Interviewer: The target is an ArsA HSP20-like domain-containing protein from an unclassified Methanoregula.

Target sequence: MTAGRPEENSTFDPPVHISYHGRECHICVDLPDTTEEQIRIDLEKTALTLSIIRDGSVDKKIIRIPGELRLFRKKVTSGVLEIVLEKPVTGG

Starting nanobody, numbered sequentially along the chain: QVQLQESGGGLVQAGGSLRLSCAVSGIDASYWNVYWYRQAPGKQRELVAIIFRDGDTHYADSAKGRFTISRDNTKNTVYLQMDNLKPEDTAVYYCNADRPIDEYWGQGTQVTVSS

Computed backbone of the complex, before any changes:
Amino acid sequence: MTAGRPEENSTFDPPVHISYHGRECHICVDLPDTTEEQIRIDLEKTALTLSIIRDGSVDKKIIRIPGELRLFRKKVTSGVLEIVLEKPVTGG
Amino acid sequence: QVQLQESGGGLVQAGGSLRLSCAVSGIDASYWNVYWYRQAPGKQRELVAIIFRDGDTHYADSAKGRFTISRDNTKNTVYLQMDNLKPEDTAVYYCNADRPIDEYWGQGTQVTVSS
Repeated sequence: MTAGRPEENSTFDPPVHISYHGRECHICVDLPDTTEEQIRIDLEKTALTLSIIRDGSVDKKIIRIPGELRLFRKKVTSGVLEIVLEKPVTGG
Repeated sequence: QVQLQESGGGLVQAGGSLRLSCAVSGIDASYWNVYWYRQAPGKQRELVAIIFRDGDTHYADSAKGRFTISRDNTKNTVYLQMDNLKPEDTAVYYCNADRPIDEYWGQGTQVTVSS
């Protein structure tokens, strides 16, 4: 039995709100005490991994997204991360 | 079958150097973020270094200036070069590869630094 706090008992599950506006998917995440420099976003076809990189640890949240999207912008304002994803432009 | 296999650990005198390797099979490591963690007895596992799939790196404060993470894509292997080692670096070192929805861990390699 380890004497320290187990990582399995810690939960990183910030509140997330997703809304859709035309070709854009807007994701807002409540991240108090977090700066843009600590935030990494990795996209896959149906998922986004949000990583918060701290000294000695990384907290991760997987956010399911519809279809293949690309990152248009991210910004942190007053403890809220806004991610805007957009559908790729098609030639047709 | 995905496998991460750490190697390069051992006993070294303080001030010495070691290079750890994380040999990756079953996936192309260049598309994954790869992490080195370490865990000493009775302590929580802690992040040491990251190499991101775009090639950027991050180091914990305890590692900055002494450790270097790198990737050799031709060998599908990630390295942790550890210089100026100290007794407090004694730990089992683990590599970890992840991307959305997938994560793999190695079995660990022991590093012991004698004073």

Designer: Every structure and every effect on binding here comes from computation, not experiment.

Interviewer: N33D+F52E: keep or toss, binding-wise?

Designer: Toss; predicted binding worsens sharply. In the starting design, our first reference, N33 in CDR1 hydrogen-bonds to target D42, and F52 in CDR2 rests against target R40 and I53. The candidate has no reliable docking. An acid facing D42 and a charge beside greasy I53 could both hurt, but their effects can't be separated.

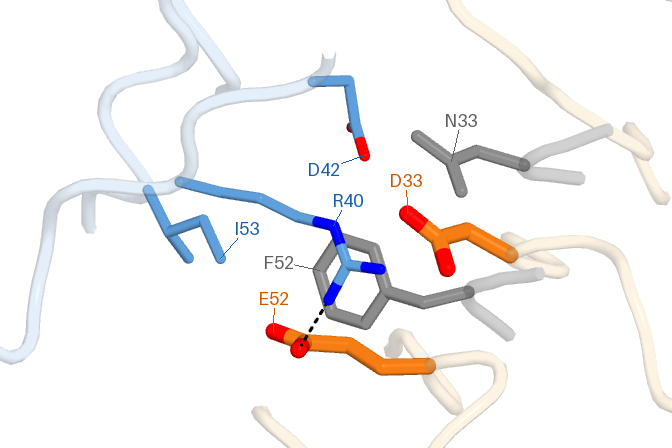
N33D+F52E near target R40, D42 and I53, with old side chains gray, new ones orange and target residues blue. The close-ups each come from a single predicted structure, whose polar contacts are dashed; only those that persist from model to model count as bonds in the text.

Interviewer: Up, down or flat: how does Y35R affect binding?

Designer: Down, in the prediction. The CDR1 tyrosine lies against target V58 and K60, whereas arginine only grazes V58 and E8. Binder E103 and W105 also come near target E8 and P6. Losing the ring and putting a positive charge near K60 probably both cost something.

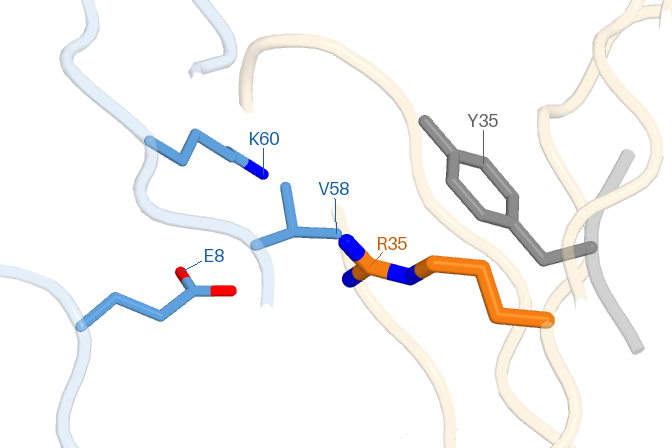
Y35R with target E8, V58 and K60.

Interviewer: Is binding gained or reduced with I101Y?

Designer: Gained, as modelled. This CDR3 isoleucine hardly reaches target I62 and R64, while tyrosine settles against I62. The longer, flat side chain seems to cover that hydrophobic spot better, even though binder P100 loses contact with target T49. This becomes the reference.

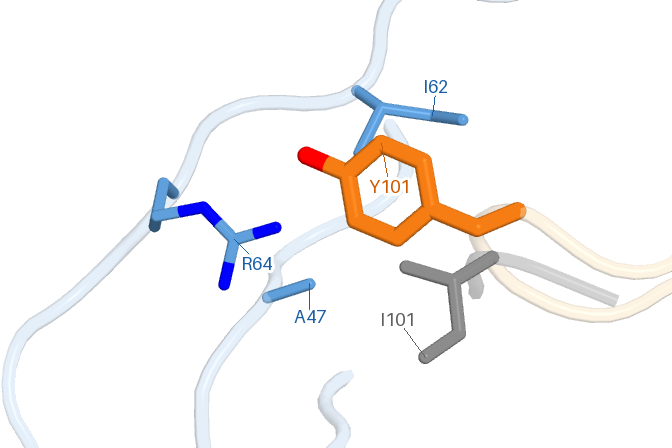
I101Y with target A47, I62 and R64.

Interviewer: Keep or toss F52S+R99I?

Designer: Toss; computed binding is far worse. Serine still meets target R40 but leaves I53, and isoleucine in CDR3 gives up R99's salt bridge to target E44. Binder R53 also stops pressing against target D42. With a hydrophobic contact and a charge pair lost together, neither mutation takes the blame alone.

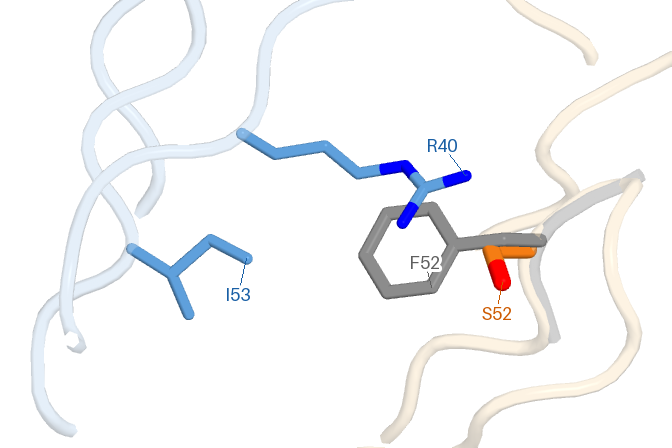
F52S with target R40 and I53.

Interviewer: Does F52G alone send binding up, down or leave it flat?

Designer: Far down, by prediction. Glycine loses target I53 and scarcely brushes R40. Binder R53 and D98 lose packing against target D42 and K60, and new contacts, including a hydrogen bond from binder N33 to target R40, don't compensate. The ring seems to support its surroundings too.

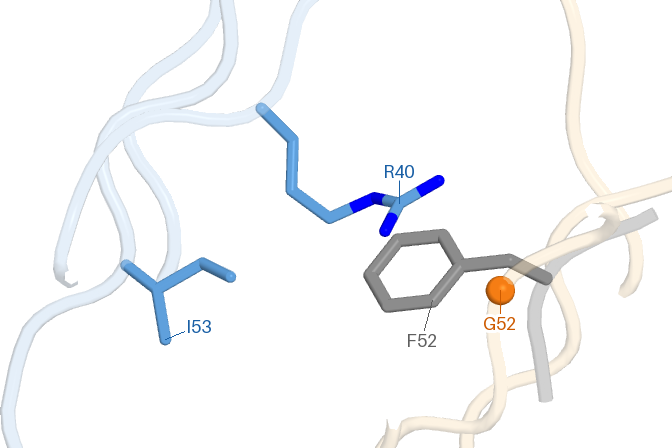
F52G with target R40 and I53.

Interviewer: Is binding gained or reduced with Y35F?

Designer: Reduced, the model says. In the current reference, Y35 both touches and hydrogen-bonds to target K60. Phenylalanine lacks the hydroxyl and rests on target V58 instead, while binder R53 loses packing against target D42. A ring alone is apparently not enough.

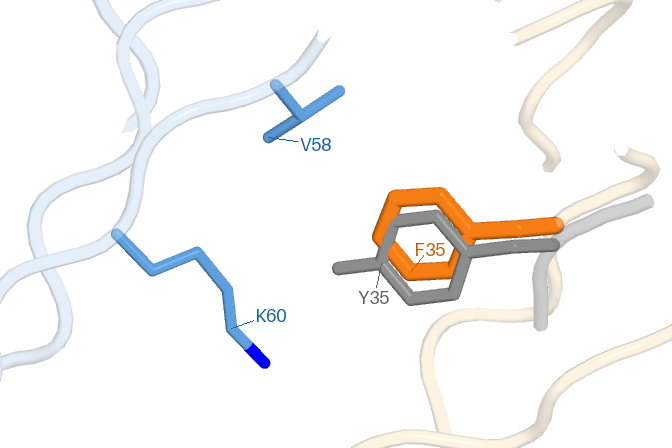
Y35F with target V58 and K60.

Interviewer: D56I+H58K: keep or toss?

Designer: Keep; predicted binding improves, making this the reference. Both sit in CDR2. Position 56 only skims target R40, before and after. At 58, histidine's contact with target I53 gives way to a lysine hydrogen bond with the backbone of target E37. Lysine's reach suits that bond, but either mutation could supply the gain.

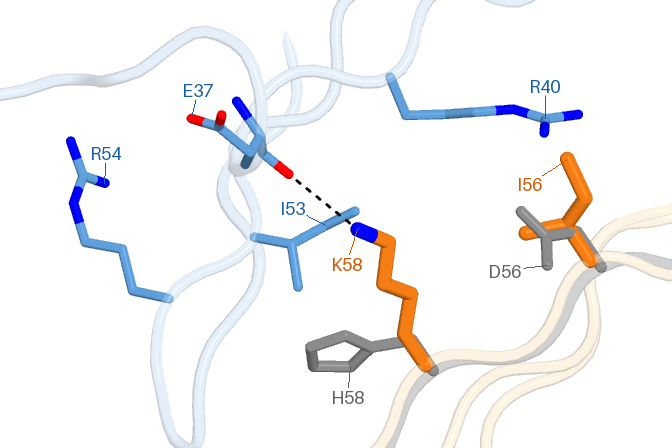
D56I+H58K with target E37, R40, I53 and R54.

Interviewer: Up, down or flat for F52L?

Designer: Down, as computed. Leucine holds on to target R40 but not I53, and binder K58 loses its bond to target E37. Being hydrophobic doesn't seem sufficient; the broad ring spans two residues where leucine manages one.

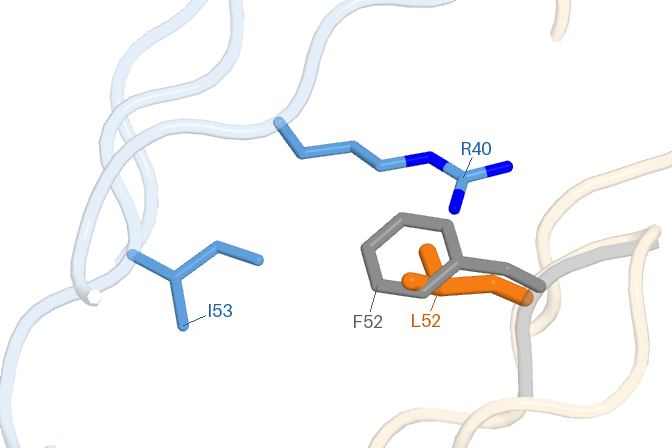
F52L with target R40 and I53.

Interviewer: And is binding gained or reduced with F52D?

Designer: Greatly reduced in the prediction, with no dependable binding pose. Aspartate might in principle pair with target R40, but it is short and charged, probably a poor substitute for the ring lying across R40 and I53.

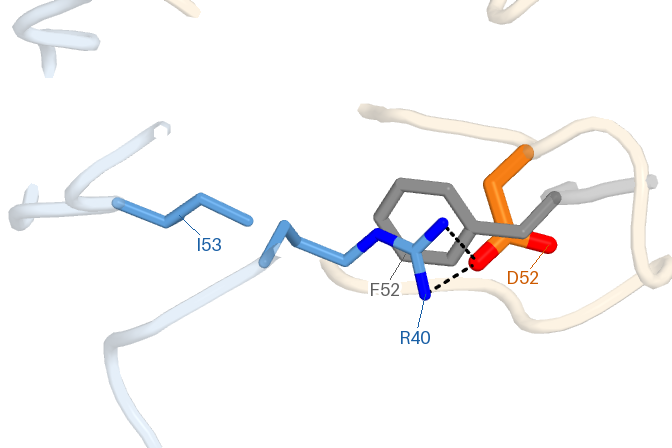
F52D with target R40 and I53.

Interviewer: Keep or toss W32Y?

Designer: Either; modelled binding is about the same, so the reference stands. Neither ring at this CDR1 position makes lasting contact with the target. Binder R53 moves away from the like-charged target R40, and binder K58 loses its bond to target E37, so that bond may not be essential.

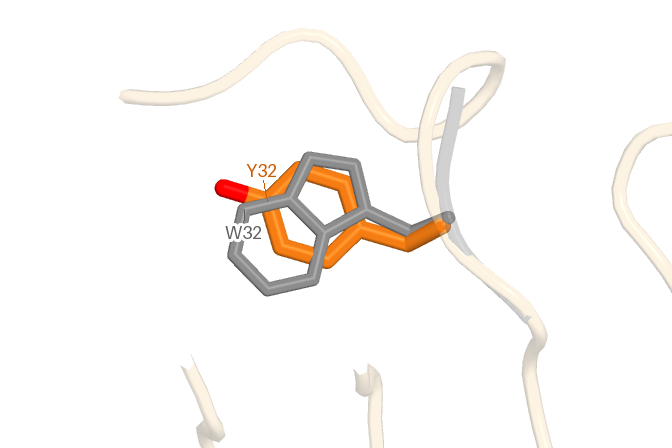
W32Y, with the old binder overlaid on the new pose and no target residue near enough to draw.

Interviewer: Up, down or flat with R99K?

Designer: Flat, by prediction. Lysine preserves the salt bridge to target E44 and also lies against that residue. Either long, positive side chain appears to serve. The reference retains arginine.

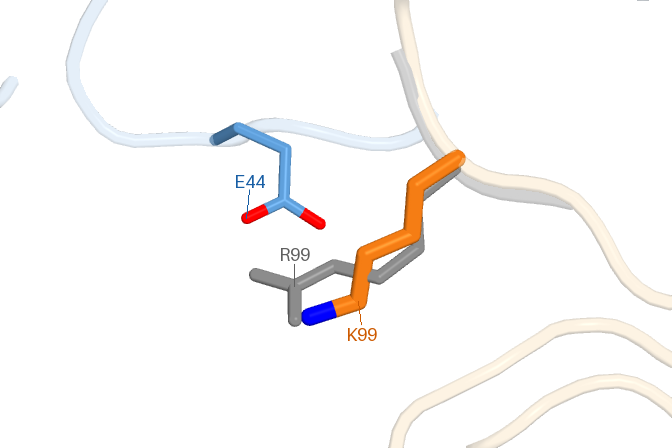
R99K with target E44, the old binder overlaid on the new pose.

Interviewer: Is binding gained or reduced with D54W?

Designer: Heavily reduced, as modelled. D54 in CDR2 forms a salt bridge with target R40. Tryptophan removes the charge and adds bulk, and the candidate has no trustworthy placement on the target.

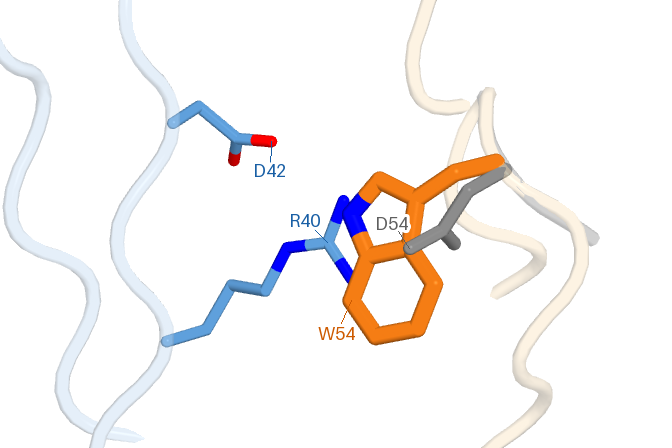
D54W with target R40 and D42, the variant overlaid on the earlier pose.

Interviewer: P100G: keep or toss?

Designer: Keep; computed binding improves, and this is the new reference. The CDR3 proline sits against target E44, A47 and I62, while glycine only brushes E44, T49 and I62. Those lighter contacts don't explain the gain. Perhaps removing proline's constraint lets the loop settle, since binder R99 now nestles against target E44.

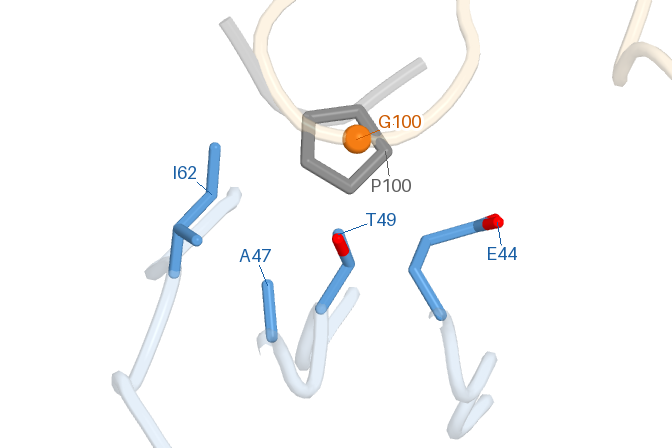
P100G with target E44, A47, T49 and I62.

Interviewer: From there, is G100L up, down or flat?

Designer: Flat, in the model. Leucine makes fuller contact with target E44 and I62 than glycine, without an overall benefit. Added packing may just offset lost flexibility. Glycine stays.

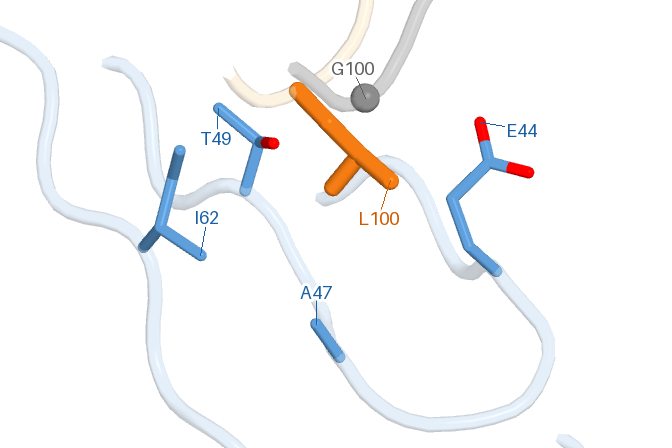
G100L with target E44, A47, T49 and I62.

Interviewer: Is binding gained or reduced with G100W?

Designer: Reduced, by prediction. Tryptophan leans on target A47 and I62, without glycine's light touch on E44 and T49. The site seems to accommodate leucine more easily than a rigid double ring.

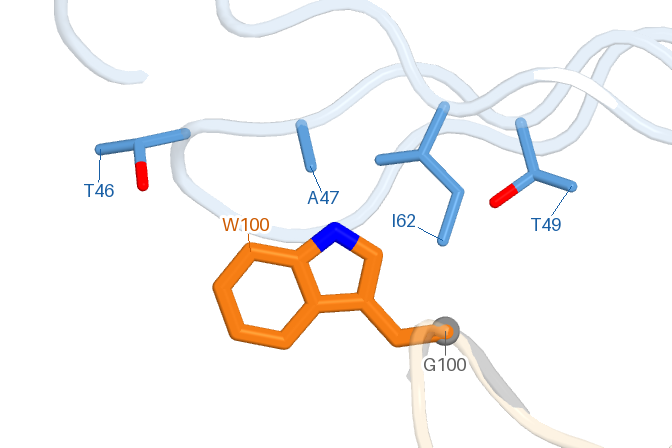
G100W with target T46, A47, T49 and I62, the old binder overlaid on the new pose.

Interviewer: Keep or toss D54Y?

Designer: Toss; predicted binding falls steeply, and the docking is uncertain. Like tryptophan, tyrosine cannot replace the salt bridge to target R40. Both are also large, so lost charge and crowding remain possible causes.

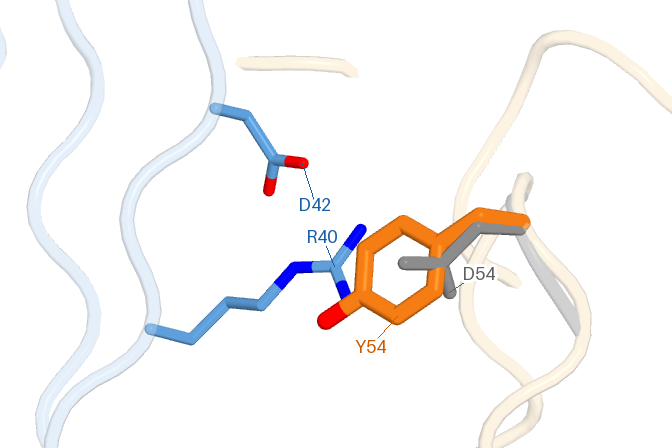
D54Y with target R40 and D42, the variant overlaid on the earlier pose.

Interviewer: Up, down or flat for Y35W+F52W?

Designer: Far down, as computed. W52 still covers target R40 and I53. W35 keeps target V58 but loses both the packing and the hydrogen bond with K60. Binder L47 loses target V58, while the backbone of binder G100 gains a bond to target K60. The loss at 35 echoes Y35F, but either enlarged ring could contribute.

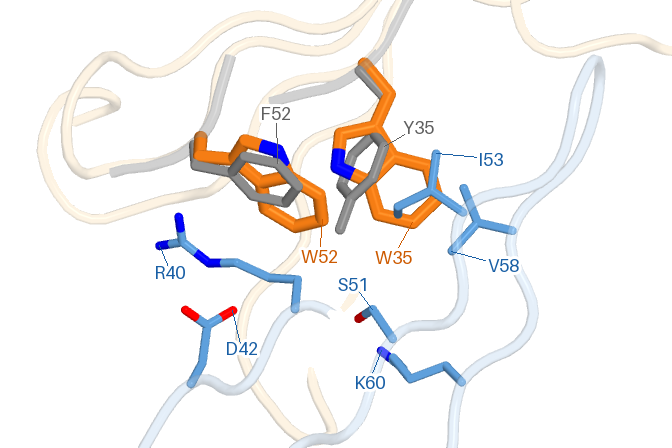
Y35W+F52W with target R40, D42, S51, I53, V58 and K60.

Interviewer: Is binding gained or reduced with F52Q+R53N?

Designer: Much reduced in the prediction, with no credible pose. Besides F52's ring, this removes R53 in CDR2, which forms salt bridges with target D42 and E44 and hydrogen-bonds to the backbone of target L43. Short, neutral asparagine is unlikely to replace that network, though other changes at 52 do severe damage alone, so R53's share is unknown.

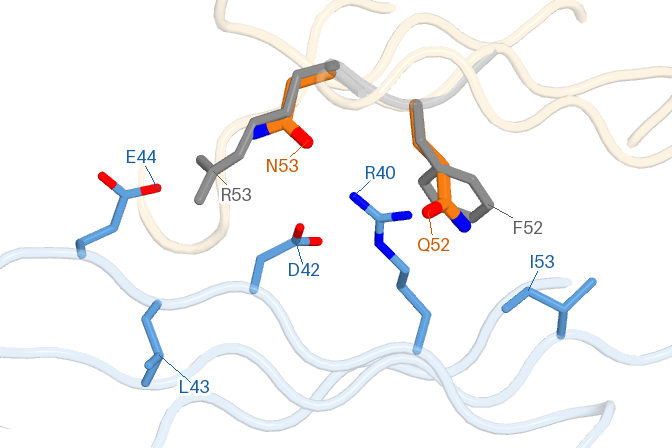
F52Q+R53N with target R40, D42, L43, E44 and I53, the variant overlaid on the earlier pose.

Interviewer: Which design comes out best overall?

Designer: The one carrying D56I+H58K+P100G+I101Y. It is predicted to bind far better than the start, with a confidently modelled interface.

Its sequence: QVQLQESGGGLVQAGGSLRLSCAVSGIDASYWNVYWYRQAPGKQRELVAIIFRDGITKYADSAKGRFTISRDNTKNTVYLQMDNLKPEDTAVYYCNADRGYDEYWGQGTQVTVSS

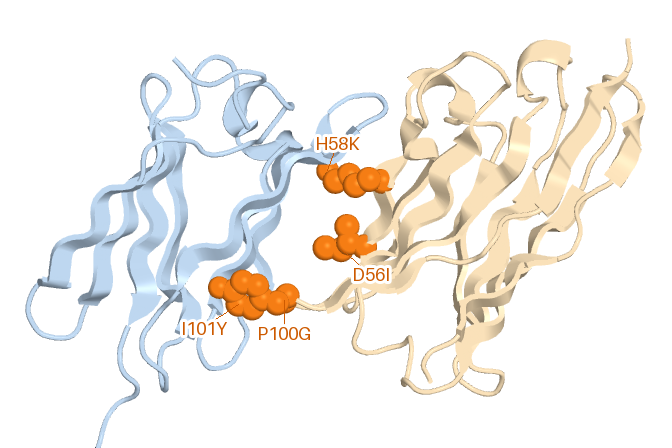
The whole final complex, with the target pale blue, the binder pale orange and side chains differing from the start as orange spheres.

Interviewer: What does this target want from a binder?

Designer: The predictions favor a ring across target R40 and I53, supplied by binder F52, and complementary charges along the neighboring strand. Binder D54 pairs with target R40, R53 with D42 and E44, and arginine or lysine at 99 with E44. Target V58 and K60 suit binder Y35, hydroxyl included, and target I62 suits tyrosine at 101. Glycine or leucine works at binder position 100, and I56 with K58 is favored as a pair.

The modelled interface also has binder N33 bonding to target D42, I50 against target I53, D98 paired with target K60, and framework L47 and D61 along target D55 to V58, though no candidate isolates their worth.

The predictions argue against small, acidic or aliphatic replacements at binder position 52, large aromatics at 54, arginine or phenylalanine at 35, and proline or tryptophan at 100.